A minibinder against a spirochaete NusG-like protein

The binder covered a patch of beta strands, and a loop joining two of them, on a NusG-like N-terminal domain-containing protein from Spirochaetales. This surface mixed hydrophobic side chains with polar and charged ones.

Target sequence: MVIYCISVRTGIEESYISTVQSVLDSPDSPFSGKLYFLKKRMRLKTGKEYFEPFFPGYVFLQTEELDDAKLRILAKYSGFLRFLPSTTDIKPLSKLDLEIVTSMLKFGTTIEIVPVMFDENDRIIILDGPFKNLPGKIIAVNRRNKRVNIQLDFMNGMRVIGLTYEEIKKL

Starting binder, 83 residues: DADDFDFYFVGDEDDDDEALFDELSELVGEAYYLIKRGDKAGRRKLKRQLRRLRRSKNKSKRKFAEALLKALEKYDKKEAAAQ

Here is the predicted structure of the unmutated complex.
């Protein structure tokens, strides 16, 4: 099994998946696969929660390795922008990028509020979830807004991902 | 080596400027990325940007720029000595 990444217009990722997943699930589909959109749960200081895209505009197709003709079926649907890494060179995720996405998918398609603690030097420690053991650097903390920012190398680019955390106090 | 660079930025608890926090975080992320790729020209460009930021009217930006610039200069010296 491999994963392909498709770029779609930001804001329509779930609509795109709903349409394309229905096509792939039909008996007439030339291949089968599962589409994913990764989200993260965020929390305001008021306690109100909301969702943001984890990778805005990116949709992931988990399937067998496919030829270009089958993959280009995805381009027929509203919101499609391009194949990755490029429209002329469609490839599944690299080993490293695959490890990132599959590690997140073990926890579902929504990255939850991150449980943390702070050590003796006020350094944040992630206690659970996909970022406890995933390659990436914790690069910034905002205690007022309960944000932790991590840096990931993903698809030959630098990503800074902001997450909401919750501090777990030790007794 | 990329493992020799460790920089960790803490936002000001009295500052409600989330956009500034994210802006400064992007510079830290860029530093890690440029070091990992061995991009010396990119690091020189980033250091120039930080020197301009060090002259900002904003105290948080000045403090951040000084700290990150110091960390990058320390890394570059270690890298040069290893050549």
């Amino acid at each position: 099994m491999v994963i392909y990444c498709i770029s779609v217009r930001t804001g329509i990722e779930e609509s795109y998946i709903s349409t394309v997943q229905s096509v792939l699930d039909s008996p007439d589909s030339p291949f089968s696969g599962k589409l994913y959109f990764l989200k993260k749960r965020m929390r305001l200081k008021t306690g109100k929660e909301y969702f943001e895209p984890f990778f805005p505009g990116y949709v992931f197709l988990q399937t067998e390795e496919l030829d270009d003709a089958k993959l280009r079926i995805l381009a027929k649907y509203s919101g499609f922008l391009r194949f990755l890494p490029s429209t002329t060179d469609i490839k599944p995720l690299s080993k490293l990028d695959l490890e990132i996405v599959t590690s997140m998918l073990k926890f579902g398609t929504t990255i939850e509020i991150v449980p943390v603690m702070f050590d003796e030097n006020d350094r944040i420690i992630i206690l659970d979830g996909p970022f406890k053991n995933l390659p990436g650097k914790i690069i910034a903390v905002n205690r007022r807004n309960k944000r932790v920012n991590i840096q990931l190398d993903f698809m030959n680019g630098m990503r800074v991902i902001g997450l909401t955390y919750e501090e777990i106090k030790k007794l | 080596d990329a493992d020799d660079f460790d920089f960790y930025f803490v936002g000001d608890e009295d500052d409600d400027d989330e956009a500034l926090f994210d802006e400064l975080s992007e510079l830290v992320g860029e530093a890690y990325y440029l070091i990992k790729r061995g991009d010396k020209a990119g690091r020189r460009k980033l250091k120039r940007q930080l020197r301009r930021l060090r002259r900002s009217k904003n105290k948080s930006k000045r403090k951040f720029a000084e700290a990150l610039l110091k960390a990058l200069e320390k890394y570059d010296k270690k890298e040069a000595a290893a050549q």

The binder's opening loop ran along the target strand bearing Ile139 and Val141, and its first helix lay across the sheet from Asn145 to Asp153. Each candidate was made from the best design so far, called the working design, and compared with it. All structures and effects on binding came from computer prediction, and none was measured.

The first candidate carried Ser25Leu and Glu26Leu, and its predicted binding was far worse than that of the starting design. In the binder's first helix, Ser25 had hydrogen-bonded to the target's Asn149, and Glu26 had rested on Val160. Leu25 reached Ala140, Asn149 and Val160 but could not make the hydrogen bond, while Leu26 found no lasting partner. Other contacts shifted too, including loss of the salt bridge from binder Asp16 to target Lys45. The larger side chain at 25 may have disturbed the seating of the helix, though neither edit was tested alone.

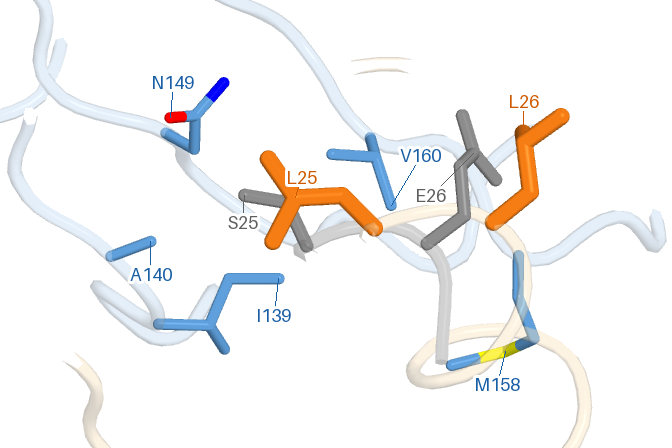
Ser25Leu and Glu26Leu near target Ala140, Asn149 and Val160, with old side chains in gray, new ones in orange and target residues in blue. Here and below, any dashes link polar atoms that lie close in one sampled model; the text follows the consensus of the predictions, so the two can differ.

With Asp6Ala, the model predicted a loss of binding. Asp6, in the binder's opening loop, had formed a salt bridge with the target's Arg123, whereas alanine held no steady contact. Removal of that charge pair was the likely cost.

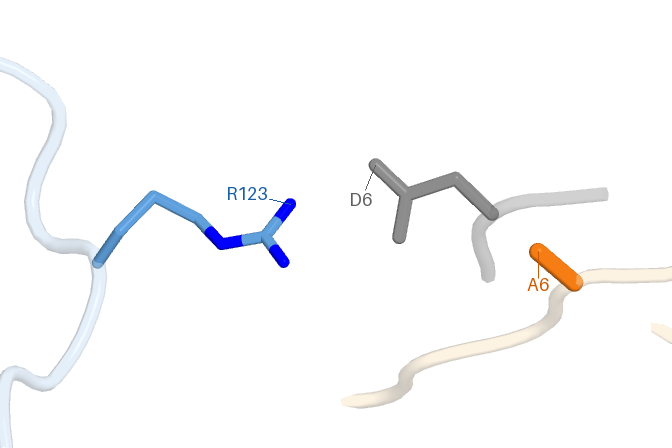
Asp6Ala beside target Arg123.

For the Gly11Met candidate, predicted affinity improved. Gly11, in the same loop, had made a backbone hydrogen bond to the target's Val141. Methionine kept it and added a side chain that lay against Asn142, while binder Phe21 gained contact with target Arg147. The benefit probably came from extra packing that left the backbone pairing intact. This candidate became the working design.

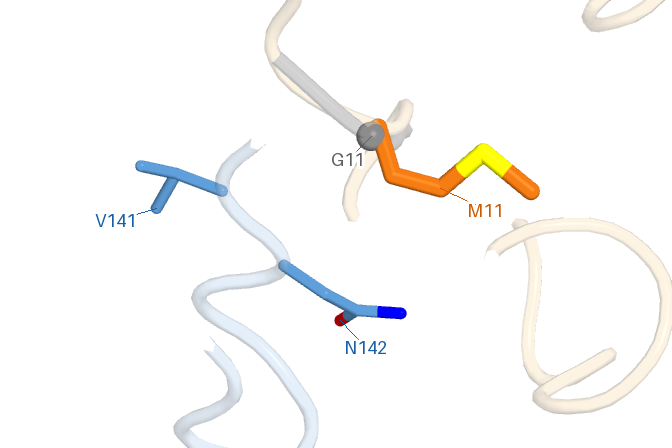
Gly11Met with target Val141 and Asn142.

After Asp6Val and Asp22Tyr, computed binding was worse than that of the working design. Valine, like alanine, gave up the salt bridge to the target's Arg123. On the binder helix, Tyr22 traded a hydrogen bond to target Asn149 for packing on Val160. The lost charge pair could have accounted for the decline by itself, so the effect of the tyrosine remained uncertain.

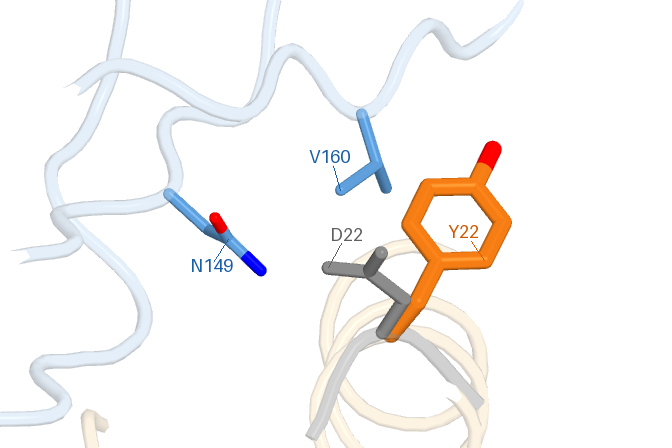
Asp22Tyr with target Asn149 and Val160.

Arg54Ala was predicted to bring essentially no change in binding. This position in the binder's second helix had no steady contact with the target as either residue, which fitted the neutral result. The working design kept its arginine.

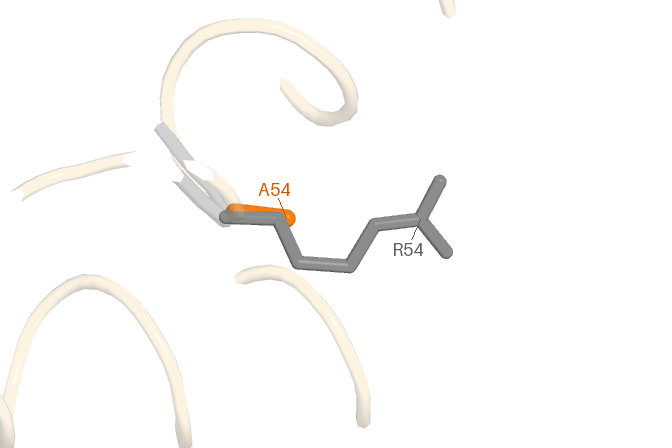
Arg54Ala, with no target residue close enough to be drawn.

For the candidate with Phe9Trp and Asp16Phe, modelled affinity declined sharply. Trp9 preserved the binder loop's backbone hydrogen bonds to target Ile139 and Val141 and its packing on Ala140. Phe16, however, lost the aspartate's salt bridges to target Lys45 and Arg144 and settled against nothing. The contacts pointed to position 16, where an acid complemented basic neighbors, but a cost from the bulkier tryptophan could not be excluded.

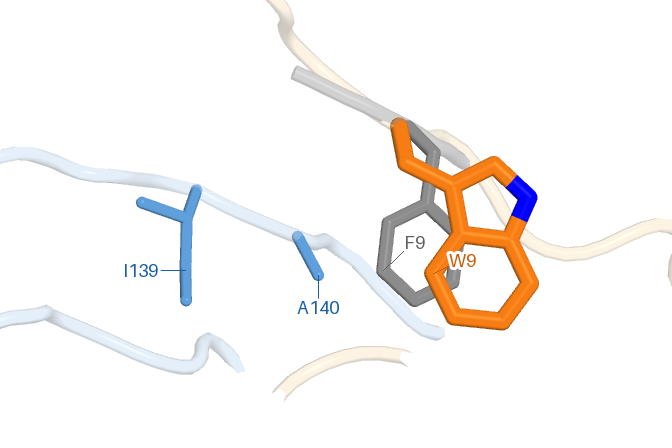
Phe9Trp with target Ile139 and Ala140.

Predicted binding after Phe9Tyr and Val10Tyr was weaker than that of the working design. Tyr9 kept the phenylalanine's contacts. Binder Val10 had only grazed the target's Val141, whereas Tyr10 packed against Val141 and Arg143 and hydrogen-bonded to the latter. Binder Tyr33 also reached target Gly157. These gains did not explain the decline, and they showed that a richer set of contacts need not be favored.

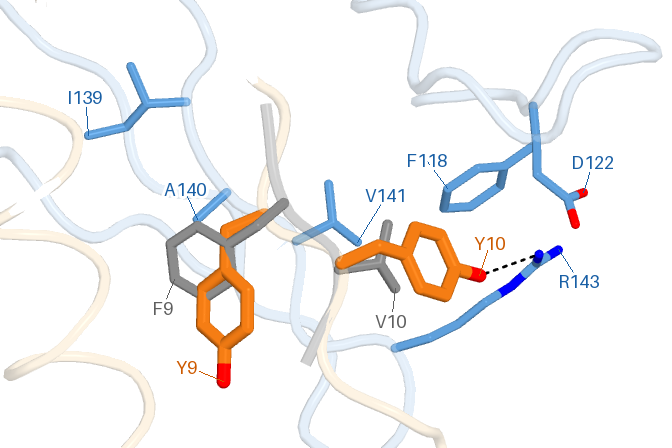
Phe9Tyr and Val10Tyr near target Ile139, Ala140, Val141 and Arg143.

When the binder took on Phe5Arg and Glu18Ile, the result was a large predicted loss of binding. Phe5 in the loop had brushed the target's Lys137, and Arg5 made no lasting contact. In the helix, Ile18 still lay against target Asn145 and also packed on Arg147, but the glutamate's salt bridge to Arg147 was gone. A new bridge from binder Glu13 to target Arg143 did not compensate. Both edits made the binder more positive near basic target residues, which plausibly worked against it.

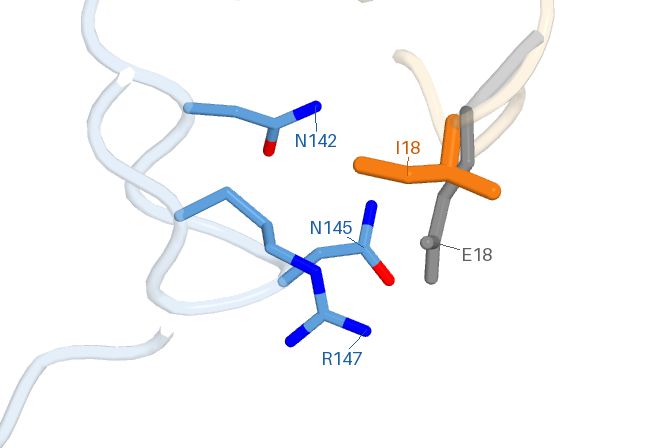
Glu18Ile with target Asn142, Asn145 and Arg147.

For the Phe5Val and Tyr32Glu candidate, computed affinity fell steeply. Val5 made a hydrogen bond involving the backbone with the target's Lys137. On the binder helix, Tyr32 had covered target Lys137 and Ile139. Glu32 formed a salt bridge with Lys137 and touched Gln151, but left Ile139. The charge pair may have been a poor substitute for an aromatic ring over hydrophobic surface, although the binder had also lost its ring at position 5.

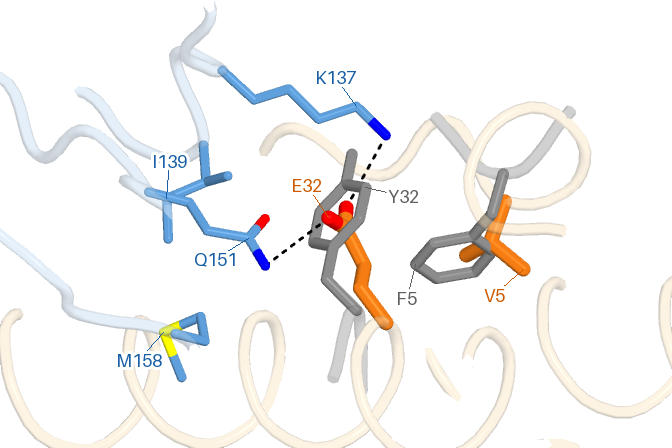
Tyr32Glu and Phe5Val near target Lys137, Ile139 and Gln151.

With Tyr8Glu and Glu26Gln, predicted binding was on par with that of the working design. Tyr8, in the binder loop, had packed on target Arg123, Ile124, Ile138 and Val141 and hydrogen-bonded to the Ile124 backbone. Glu8 retained contact with Arg123 and Val141 and gained a salt bridge to Arg123, which may have offset what it lost. Gln26 rested on target Val160 as the glutamate had. Neither edit was carried forward.

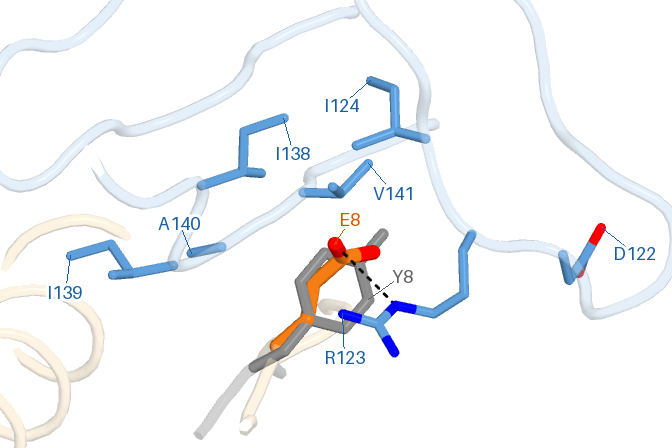
Tyr8Glu with target Arg123, Ile124, Ile138 and Val141.

Asp16Glu together with Tyr32Glu gave a large loss in modelled binding. Glu16 kept the negative charge, yet lost the salt bridges to target Lys45 and Arg144 and only skimmed Arg144 and Asn145. Binder Glu13 also slipped off target Arg143. Glu32 again paired with Lys137 and left Ile139. Either edit could have been responsible, but the contacts suggested that side-chain length mattered at 16 as well as charge.

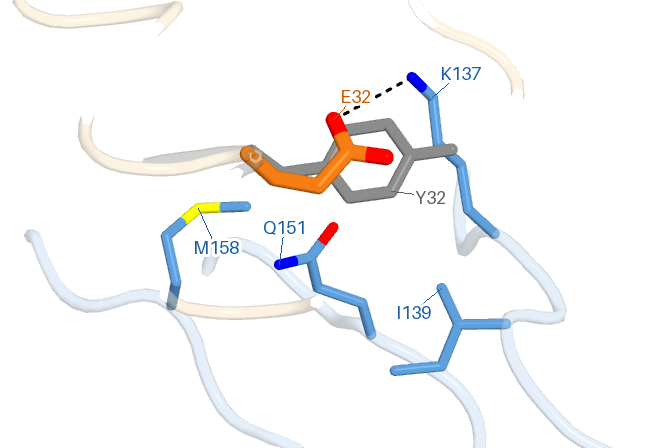
Tyr32Glu with target Lys137, Ile139, Gln151 and Met158.

For the Phe21Trp candidate, predicted affinity dropped sharply. Phe21 projected from the binder helix onto a patch formed by target Ala140, Val141, Asn142, Arg147 and Asn149. With tryptophan, the model could not place the binder reliably, so no new contacts could be read. The larger ring may have fitted this patch poorly.

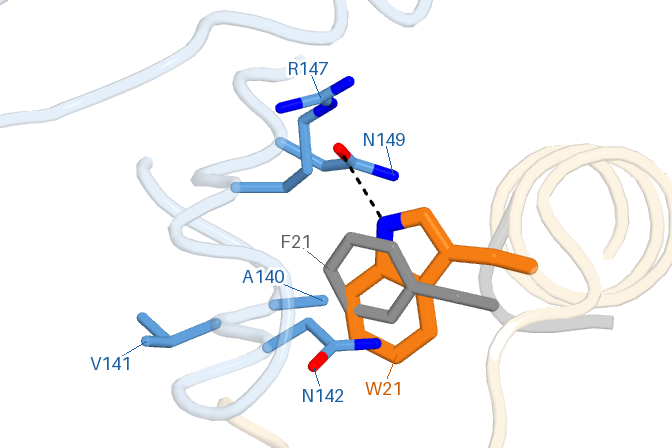
Phe21Trp with target Ala140, Val141, Asn142, Arg147 and Asn149.

Computed binding after Asp16Glu and Phe21Ile was far worse than that of the working design. Again no trustworthy arrangement of the complex emerged. The edits had altered both the binder's partner for target Lys45 and Arg144 and its ring over Ala140 and Asn142. A branched isoleucine might not have reproduced the flat face of phenylalanine, but its effect could not be separated from that of Glu16.

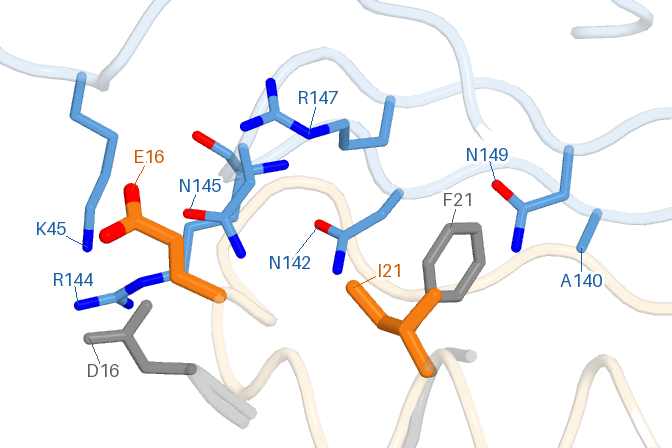
Phe21Ile and Asp16Glu laid onto the earlier design's pose, near target Lys45, Ala140, Asn142, Arg144 and Arg147.

The model expected a large loss of binding from Lys36Ile. Lys36, farther along the binder's first helix, had formed a salt bridge with the target's Asp153. The shorter, uncharged isoleucine made only glancing contact with Met158. Because this edit stood alone, it gave good grounds to infer that the charge pair mattered.

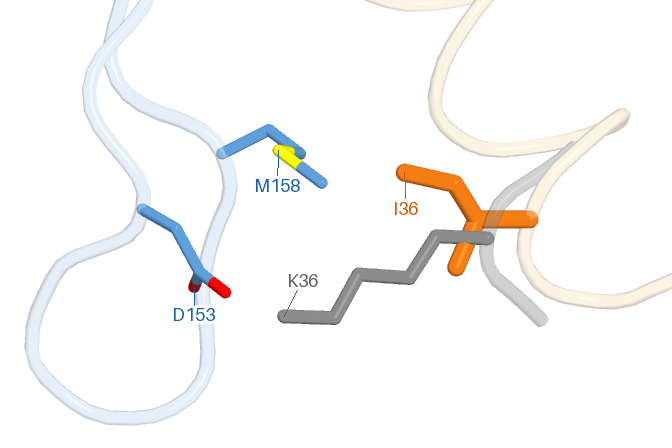
Lys36Ile with target Asp153 and Met158.

For the candidate with Tyr8Lys and Glu13Arg, predicted affinity declined heavily. Lys8 packed on target Ile138 and Ile139 but brought a positive charge close to Arg123. Binder Glu13 had lain against target Arg143 and made a backbone hydrogen bond with Arg144, whereas Arg13 scarcely reached Arg144. Repulsion from the target's arginines was a reasonable explanation at either position.

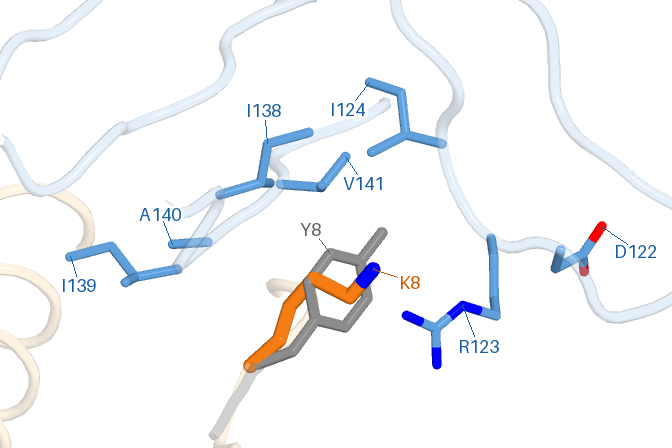
Tyr8Lys with target Arg123, Ile138 and Ile139.

After Tyr8Ser and Gly29Ala, predicted binding was better than that of the working design. Ser8 gave up the tyrosine's contacts and lay against target Ile139 instead. In the binder helix, Gly29 had lightly touched target Ile139, Met158 and Val160, and Ala29 did the same while also brushing Gln151. The contacts did not readily explain the gain. Alanine generally stabilizes a helix relative to glycine, and serine may have let the loop settle, but neither edit could be credited alone. Both entered the working design.

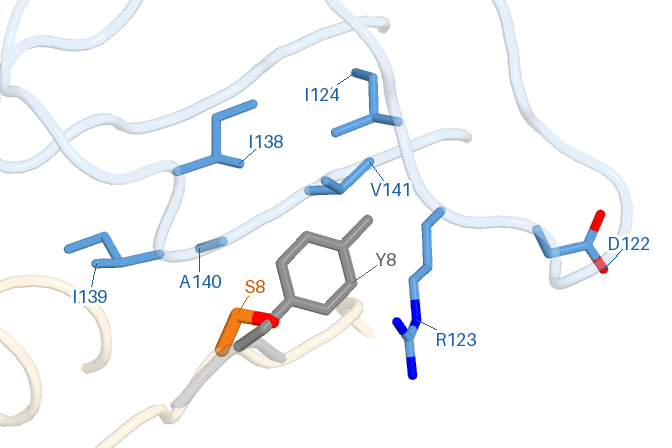
Tyr8Ser near target Arg123, Ile124, Ile138 and Ile139.

When this new working design took on Phe21Trp, a large loss of binding was predicted. This time the binder could be placed. Trp21 covered much of the phenylalanine's patch, exchanging target Val141 for Val148, but binder Glu18 lost its packing on Asn145 and Asp22 lost its hydrogen bond to Asn149. The bigger ring appeared to displace its neighbors in the helix, consistent with the earlier result for this edit. Phe21 was retained.

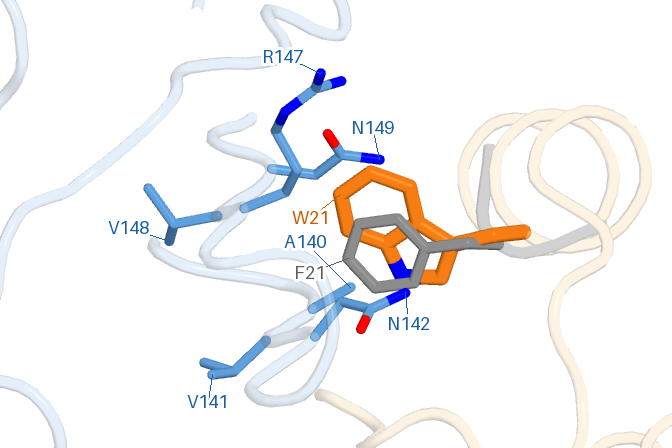
Phe21Trp with target Ala140, Asn142, Arg147, Val148 and Asn149.

The best design overall therefore carried Tyr8Ser, Gly11Met and Gly29Ala. Its predicted binding was far better than that of the start, and its interface was modelled with confidence.

Final binder sequence: DADDFDFSFVMDEDDDDEALFDELSELVAEAYYLIKRGDKAGRRKLKRQLRRLRRSKNKSKRKFAEALLKALEKYDKKEAAAQ

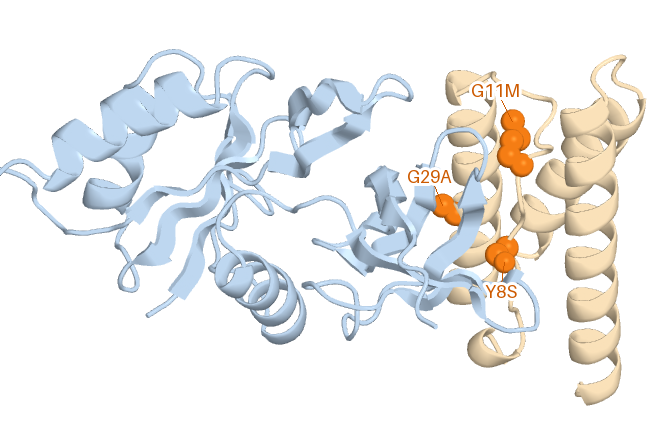
The final complex, with the target in pale blue, the binder in pale orange and side chains that differ from the start as orange spheres.

For this target, the predictions favored a binder loop that paired through its backbone with target Ile139 and Val141, using Phe9 and Met11, with the methionine also packing on Asn142. On the helix, they favored phenylalanine at 21 over the patch around Ala140, and lysine at 36 opposite Asp153. The choices at 11, 21 and 36 had the support of single edits. So did aspartate at 6, although its salt bridge to Arg123 was not evident in the final complex.

With less certainty, since the edits came in pairs, the predictions favored acidic binder residues at 13, 16 and 18 facing the target's Arg143, Arg144 and Arg147, with aspartate specifically at 16. They also favored small polar residues at 22 and 25 for hydrogen bonds to target Asn149, tyrosine at 32 against Lys137, and serine at 8 combined with alanine at 29. The changes to avoid, by these predictions, were tryptophan at 21, positive charge near the target's arginines, and hydrophobic replacements for side chains that made salt bridges or hydrogen bonds.